# Side-chain changes in a nanobody directed at a dinitrogenase iron-molybdenum cofactor protein

The surface considered here combines the amino terminus of the target, several strands and adjoining loops, and the end of a helix near the carboxyl terminus. The target is a dinitrogenase iron-molybdenum cofactor protein, possibly a single domain of it, and the binder is a 112-residue nanobody (VHH). All structures and binding outcomes described are computed predictions, and none comes from an assay.

Target sequence: MSMKVAIACTLGKVAEHFGYCEKFVIYEIEAGKIKSKEEVKNPGHVPGYLPKFLKEKGVDIVIAGGIGPRAINLLNSFNIKVISRVSGNEKEVIENFLKGELKEMSRSCKE

Starting nanobody: EVQLVESGGGLVQAGGSLRLSCVASGITISNIAMAWYRQPPGNERDWVATIILNVTAYADSVKGRFTVSRDNAKNTLYLQMNSLEPEDTATYYCWDRKYDIWGQGTLVTVSS

Residues are numbered sequentially along each chain, without an antibody numbering scheme. Every change is made in the binder's complementarity-determining regions (CDRs), and each design is compared with the parent sequence, meaning the best one found up to that point.

## Design 1: p.Ile32Gly, p.Ala57Arg and p.Arg97Tyr

These changes fall in CDR1, CDR2 and CDR3, respectively. The starting nanobody cannot be placed reliably on the target, so the old residues have no assignable contacts. The calculation strongly favors the design, which becomes the parent sequence.

Binder Arg57 lies against target Met1, Ser2 and Met3, hydrogen-bonds to the Ser2 backbone and forms a salt bridge with target Asp60. Binder Tyr97 hydrogen-bonds to target Glu95 and rests against that residue, Leu98 and Lys99. Binder Gly32 only grazes the target stretch from Phe97 to Gly100. The arginine and tyrosine plausibly anchor separate parts of the site while glycine allows a close approach, but this comparison cannot apportion the credit.

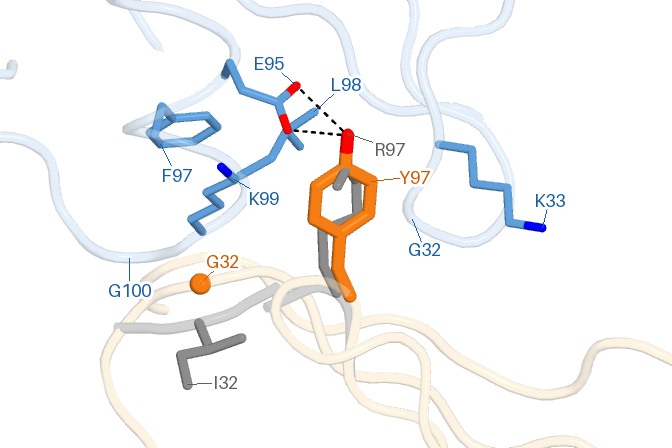
Binder changes p.Arg97Tyr and p.Ile32Gly, with old side chains in gray, new ones in orange and target residues, including Glu95 and Phe97 to Gly100, in blue. Only one of the repeated predictions is pictured each time, with dashes for its possible hydrogen bonds; a bond that most other predictions lack is treated as absent in the text.

## Design 2: p.Thr50Asn

Binder Thr50, in CDR2, makes only slight contact with target Ala31 and Gly32. Its replacement is strongly disfavored, and no dependable binding arrangement emerges. The sparse contacts do not explain so large an effect, although threonine's branched shape may support the local strand in a way that asparagine does not.

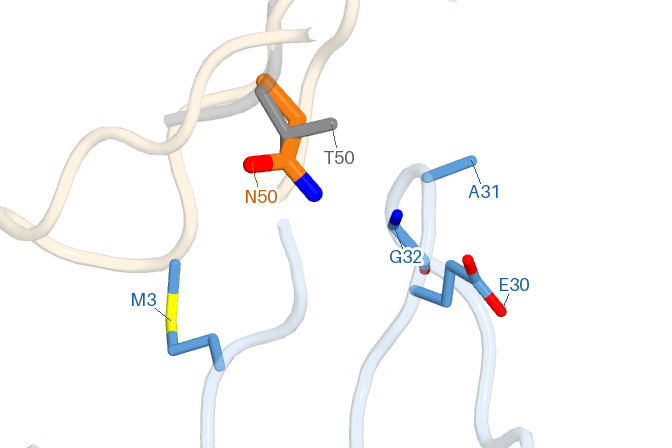
The p.Thr50Asn variant laid onto the parent's pose, near target Met3, Glu30, Ala31 and Gly32.

## Design 3: p.Ala33His

In CDR1, binder Ala33 shares a backbone-to-backbone hydrogen bond with target Leu98. The calculation disfavors histidine here.

The backbone bond survives, the ring meets target Gly32 and Leu98, and binder Ser30 gains a hydrogen bond to the target Lys99 backbone. However, binder Trp95 loses its contact with target Gly32 and Lys33, suggesting that the larger side chain crowds a neighbor away from the surface.

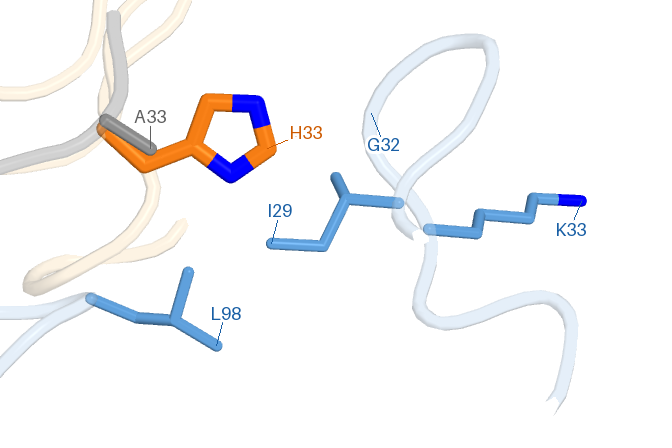
The p.Ala33His change beside target Ile29, Gly32, Lys33 and Leu98.

## Design 4: p.Asn31Ala, p.Asn54Ser and p.Val55Ala

Binder Asn31 brushes target Phe97 and Gly100, binder Asn54 brushes target Lys81, and binder Val55 sits against target Met3 and Ile61. Shortening all three is disfavored by the calculation.

Binder Ala31 and Ser54 remain peripheral, while Ala55 keeps target Met3 but no longer reaches Ile61. Binder Ser30 again bonds to the target Lys99 backbone. Reduced hydrophobic contact at position 55 is a plausible cost, though no design isolates it.

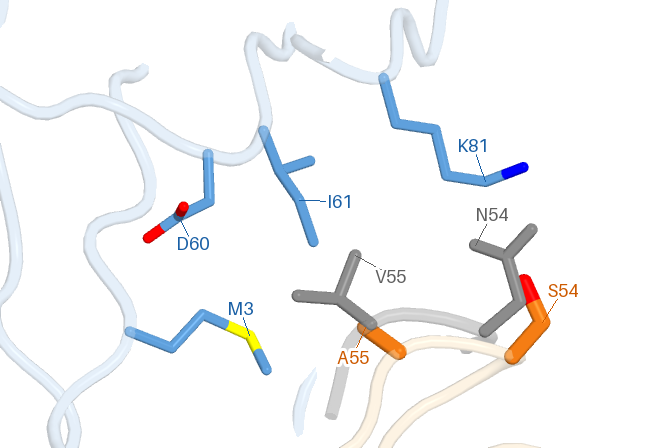
The p.Val55Ala and p.Asn54Ser changes near target Met3, Asp60, Ile61 and Lys81.

## Design 5: p.Asn54Gln

This change lengthens binder Asn54, which just reaches target Lys81, by a methylene group. The calculation is essentially indifferent, and the parent sequence stays. Glutamine makes the same glancing contact, as expected of a conservative exchange at the rim of an interface.

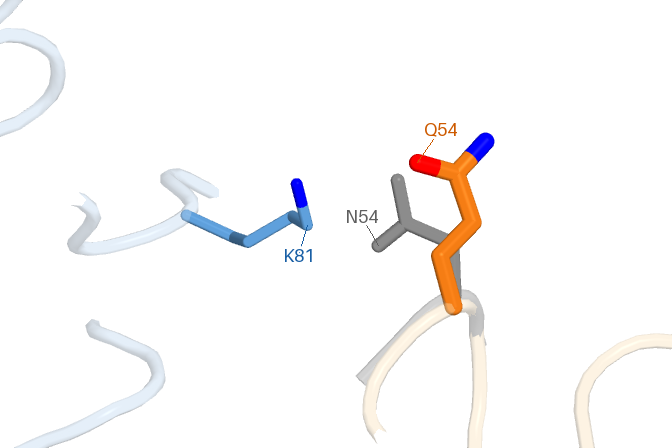
The p.Asn54Gln change beside target Lys81.

## Design 6: p.Gly32Ile

The starting isoleucine is restored in place of binder Gly32, which skims target Phe97 to Gly100. This reversion is disfavored.

Binder Ile32 presses against target Lys99, and contacts appear between binder Ala33 and target Leu98, binder Thr50 and the target Gly32 backbone, and binder Leu53 and target Phe97. Yet binder Ser30 loses its hydrogen bond to the target Gly100 backbone. Glycine therefore contributes in its own right, probably by letting CDR1 settle closely against the end of the helix.

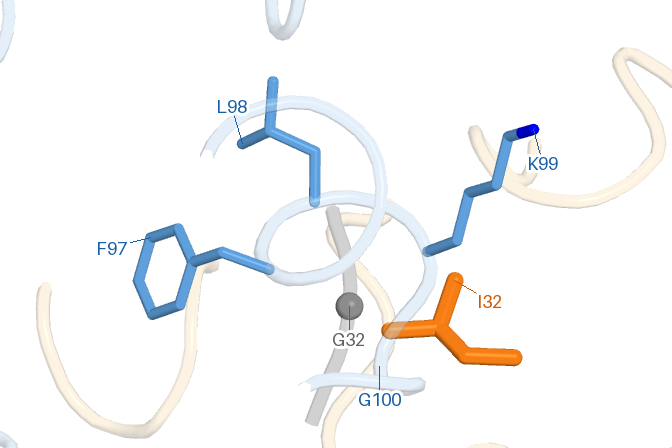
The p.Gly32Ile change beside target Phe97, Leu98, Lys99 and Gly100.

## Design 7: p.Lys98Leu

Binder Lys98, in CDR3, lies along target Lys99 and Glu101 and forms a salt bridge with the latter. The calculation strongly disfavors leucine.

The new side chain still meets target Lys99, but the Glu101 interaction disappears, as does the bond from binder Ser30 to target Gly100. Nonpolar contact alone apparently cannot replace the charge pair.

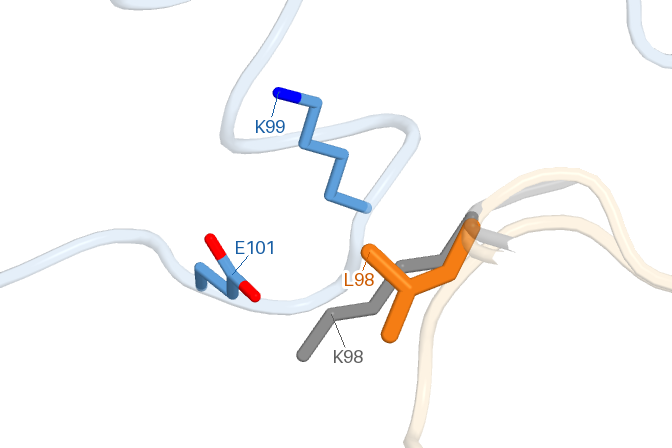
The p.Lys98Leu change near target Lys99 and Glu101.

## Design 8: p.Thr50Ile, p.Asn54Trp and p.Tyr97Arg

Binder Thr50 lightly touches target Ala31 and Gly32, and binder Asn54 lightly touches target Lys81. Binder Tyr97 covers target Glu95, Leu98 and Lys99, with a hydrogen bond to Glu95. Together, the changes are strongly disfavored.

Each new residue finds a partner: binder Ile50 meets target Ala31, and binder Trp54 meets target Lys81. Binder Arg97 forms a salt bridge with target Glu95, bonds to the target Gly32 backbone and touches Leu98. Meanwhile, binder Leu53 leaves target Lys81, binder Trp95 leaves target Lys33, and the bond from binder Ser30 shifts from target Gly100 to Lys99. The new contacts seem to come at the expense of the overall fit, but no single change can be blamed.

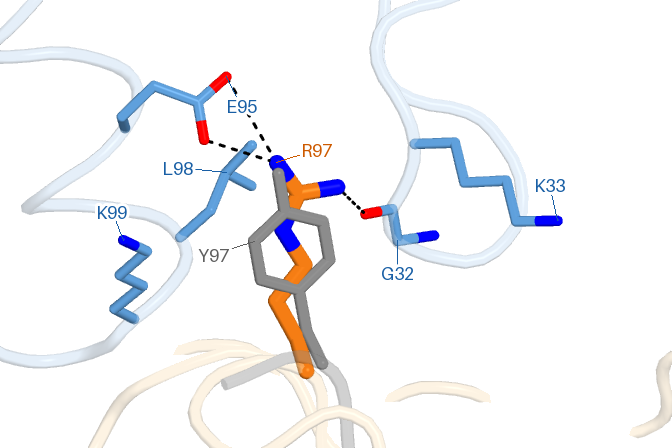
The p.Tyr97Arg change among target Gly32, Lys33, Glu95, Leu98 and Lys99.

## Design 9: p.Thr50Ser, p.Ile52Trp and p.Trp95Arg

Alongside the light contact of binder Thr50 with target Ala31 and Gly32, binder Ile52 nestles against target Met3, Ile29 and Phe97, and binder Trp95 covers target Gly32 and Lys33. The calculation strongly disfavors this combination and yields no trustworthy pose.

Tryptophan may overfill the hydrophobic patch, arginine may be repelled by target Lys33, and serine lacks threonine's branch. These possibilities cannot be separated here.

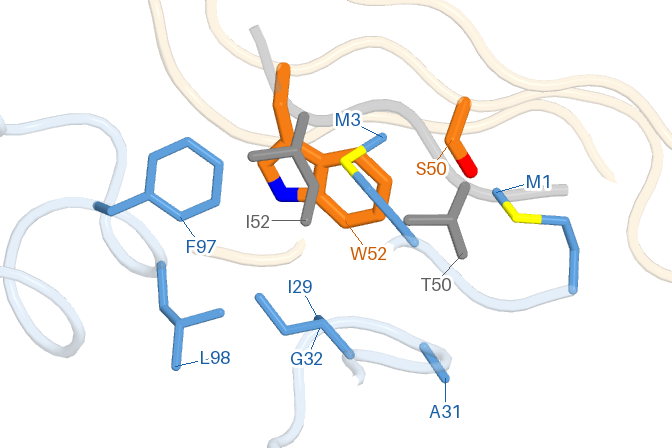
The p.Ile52Trp and p.Thr50Ser changes with target residues including Met3, Ile29, Ala31, Gly32 and Phe97.

## Design 10: p.Leu53Val

Binder Leu53, in CDR2, rests on target Lys81 and Ile83. Valine is neither favored nor disfavored to any clear degree, and it is not retained. It keeps target Lys81 and exchanges Ile83 for Phe97, apparently trading one hydrophobic contact for a comparable one.

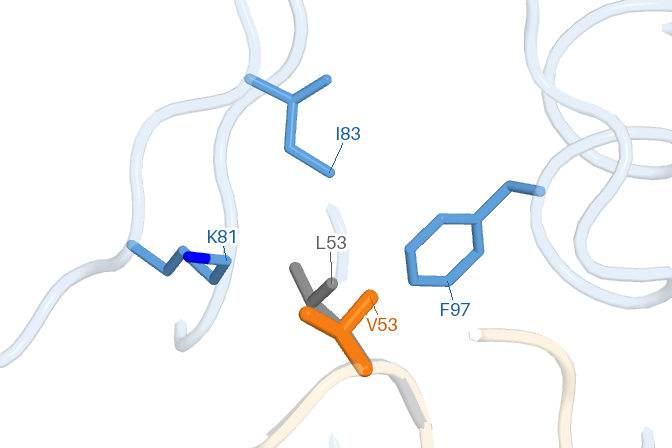
The p.Leu53Val change near target Lys81, Ile83 and Phe97.

## Design 11: p.Lys98Glu

This change reverses the charge of binder Lys98, the neighbor of target Lys99 and salt-bridge partner of target Glu101. It is strongly disfavored, to the point that the binder's placement becomes uncertain. Glutamate would face a like charge at target Glu101, and together with the leucine result this points to a need for positive charge.

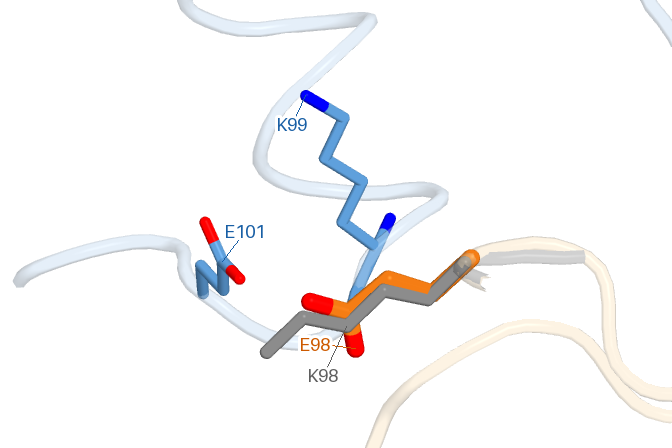
The p.Lys98Glu change with target Lys99 and Glu101.

## Design 12: p.Ala33Ser

A hydroxyl group is added to binder Ala33, whose backbone bonds to that of target Leu98. The calculation favors serine, and this design becomes the parent sequence.

Binder Ser33 preserves the Leu98 bond while touching target Gly32 and hydrogen-bonding to its backbone. Binder Thr50 now also lies against that glycine and bonds to its backbone. Serine seems small enough to avoid the crowding inferred for histidine, yet able to satisfy an exposed backbone group.

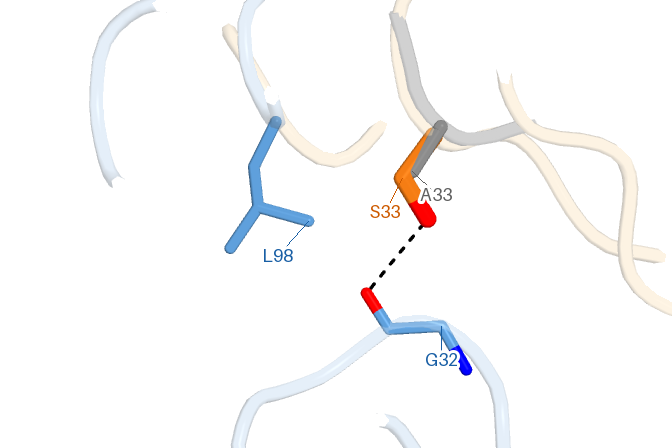
The p.Ala33Ser change beside target Gly32 and Leu98.

## Design 13: p.Thr50Asn

Asparagine is now introduced where binder Thr50 both contacts target Gly32 and hydrogen-bonds to its backbone. Once more the calculation strongly disfavors it and finds no reliable pose. Because the same happens in design 2, whose parent lacks this bond, the shape of the side chain probably matters as well as its hydroxyl group.

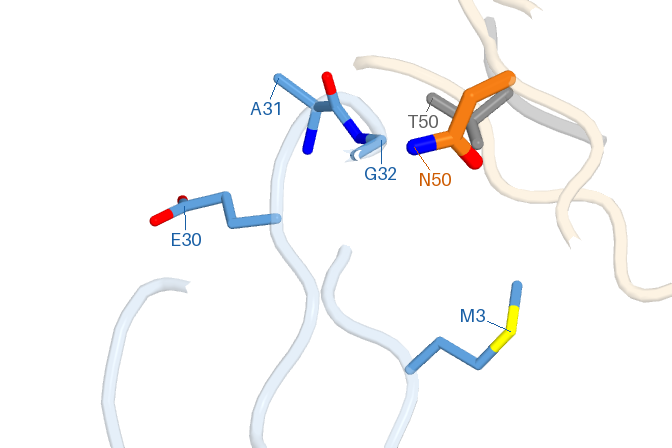
The p.Thr50Asn variant superposed on the parent's pose, with target Met3, Glu30, Ala31 and Gly32.

## Design 14: p.Leu53Tyr

In the current parent sequence, binder Leu53 only grazes target Lys81. Tyrosine leaves the calculated outcome about level and is not carried forward. Its ring lies against target Lys81 and Ile83 without evident benefit, so this position appears to tolerate quite different sizes.

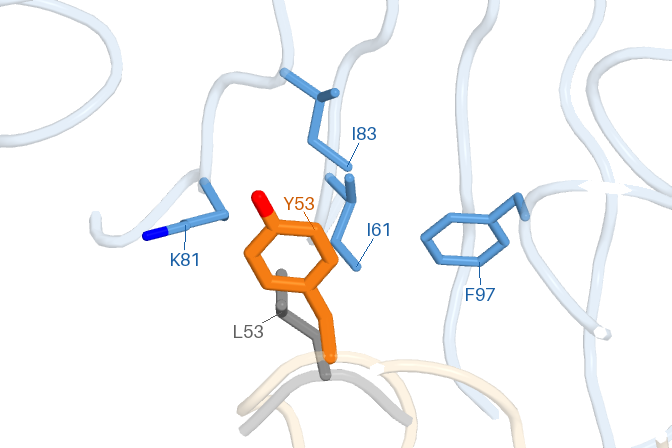
The p.Leu53Tyr change near target Ile61, Lys81, Ile83 and Phe97.

## Design 15: p.Ile52Leu

Binder Ile52 contacts target Met3, Ile29 and Phe97, and leucine moves its branch point outward at the same volume. The change is favored by the calculation and enters the parent sequence.

Binder Leu52 keeps target Met3 and Phe97, gives up Ile29, and reaches Ile61 and Leu98. Binder Leu53 gains contact with target Phe97 and binder Tyr97 with target Glu95, while binder Ser33 sits less closely on target Gly32. A better match to the shape of the hydrophobic patch is the likely explanation.

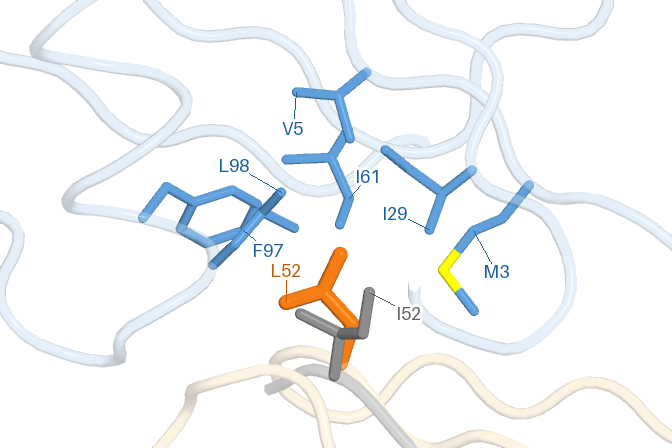
The p.Ile52Leu change among target Met3, Val5, Ile29, Ile61, Phe97 and Leu98.

## Design 16: p.Arg57Pro

Binder Arg57 runs along target Met1 to Met3, bonding to the Ser2 backbone and pairing with Asp60. Proline is strongly disfavored.

Only the contact with target Met3 remains. Binder Leu52 also loses target Ile61, and binder Tyr97 fits less closely against target Glu95. Loss of the polar anchor probably loosens the wider interface, although proline may additionally distort the backbone.

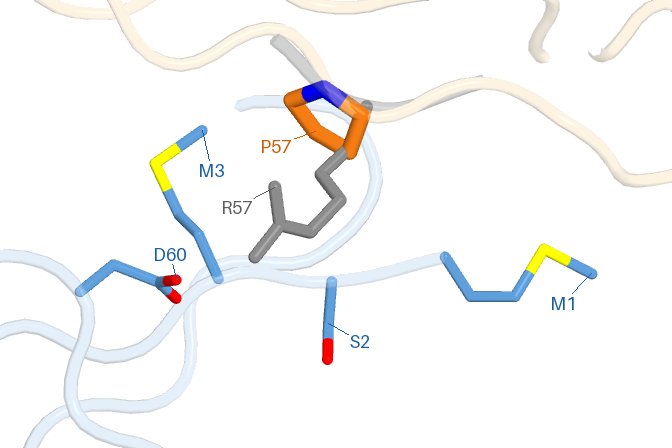
The p.Arg57Pro change beside target Met1, Ser2, Met3 and Asp60.

## Design 17: p.Ala59Pro

Binder Ala59, in CDR2, makes marginal contact with target Met1. The calculation shows no real preference between alanine and proline, so the parent sequence stands. Proline touches target Met1 just as faintly, suggesting little involvement in the interface.

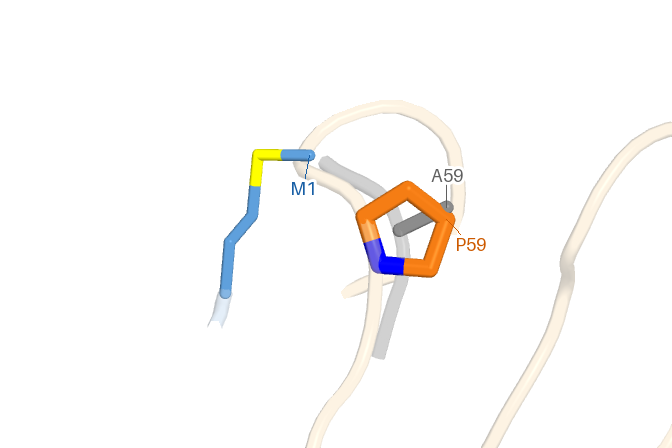
The p.Ala59Pro change near target Met1.

## The resulting nanobody

The best sequence overall is that of design 15, carrying p.Ile32Gly, p.Ala33Ser, p.Ile52Leu, p.Ala57Arg and p.Arg97Tyr. The calculation strongly favors it over the starting nanobody and predicts its interface with confidence. The framework also takes part: binder Tyr37 hydrogen-bonds to the target Ala31 backbone, and binder Trp47 rests on target Met1 and Ala31.

Final nanobody: EVQLVESGGGLVQAGGSLRLSCVASGITISNGSMAWYRQPPGNERDWVATILLNVTRYADSVKGRFTVSRDNAKNTLYLQMNSLEPEDTATYYCWDYKYDIWGQGTLVTVSS

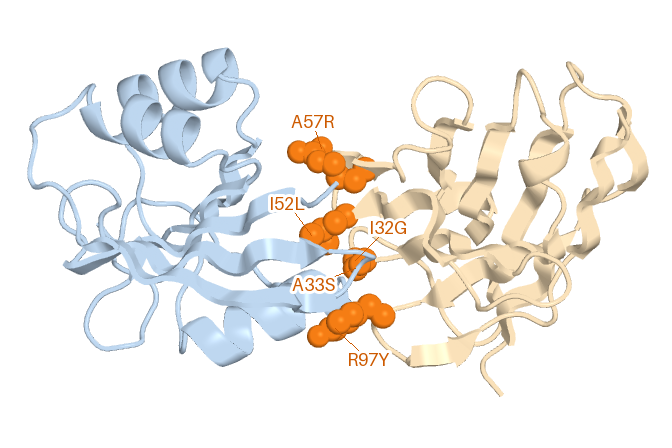
The whole final complex, with the target in pale blue, the binder in pale orange and side chains that differ from the start as orange spheres.

## What the predictions favor on this target

The predictions favor a hydrophobic center flanked by charge pairs. Binder Leu52, accompanied by Val55, covers the patch formed by target Met3, Ile61, Phe97 and Leu98. Binder Arg57 engages target Asp60 and the amino terminus, while binder Lys98 supplies the positive charge that suits target Glu101. Binder Tyr97 lies on the target helix and binder Trp95 on target Gly32 and Lys33, although neither aromatic residue is tested alone.

Where the backbones approach, small residues are preferred: glycine at binder position 32, serine at 33 and threonine at 50, the latter two bonding to the target Gly32 backbone. Binder positions 53, 54 and 59 tolerate the single changes tried, without gain.

The calculation argues against bulk at binder positions 32 and 33, asparagine at 50, proline at 57, and a neutral or acidic residue at 98. Added contacts offer little predicted benefit when they displace those that neighboring residues already make.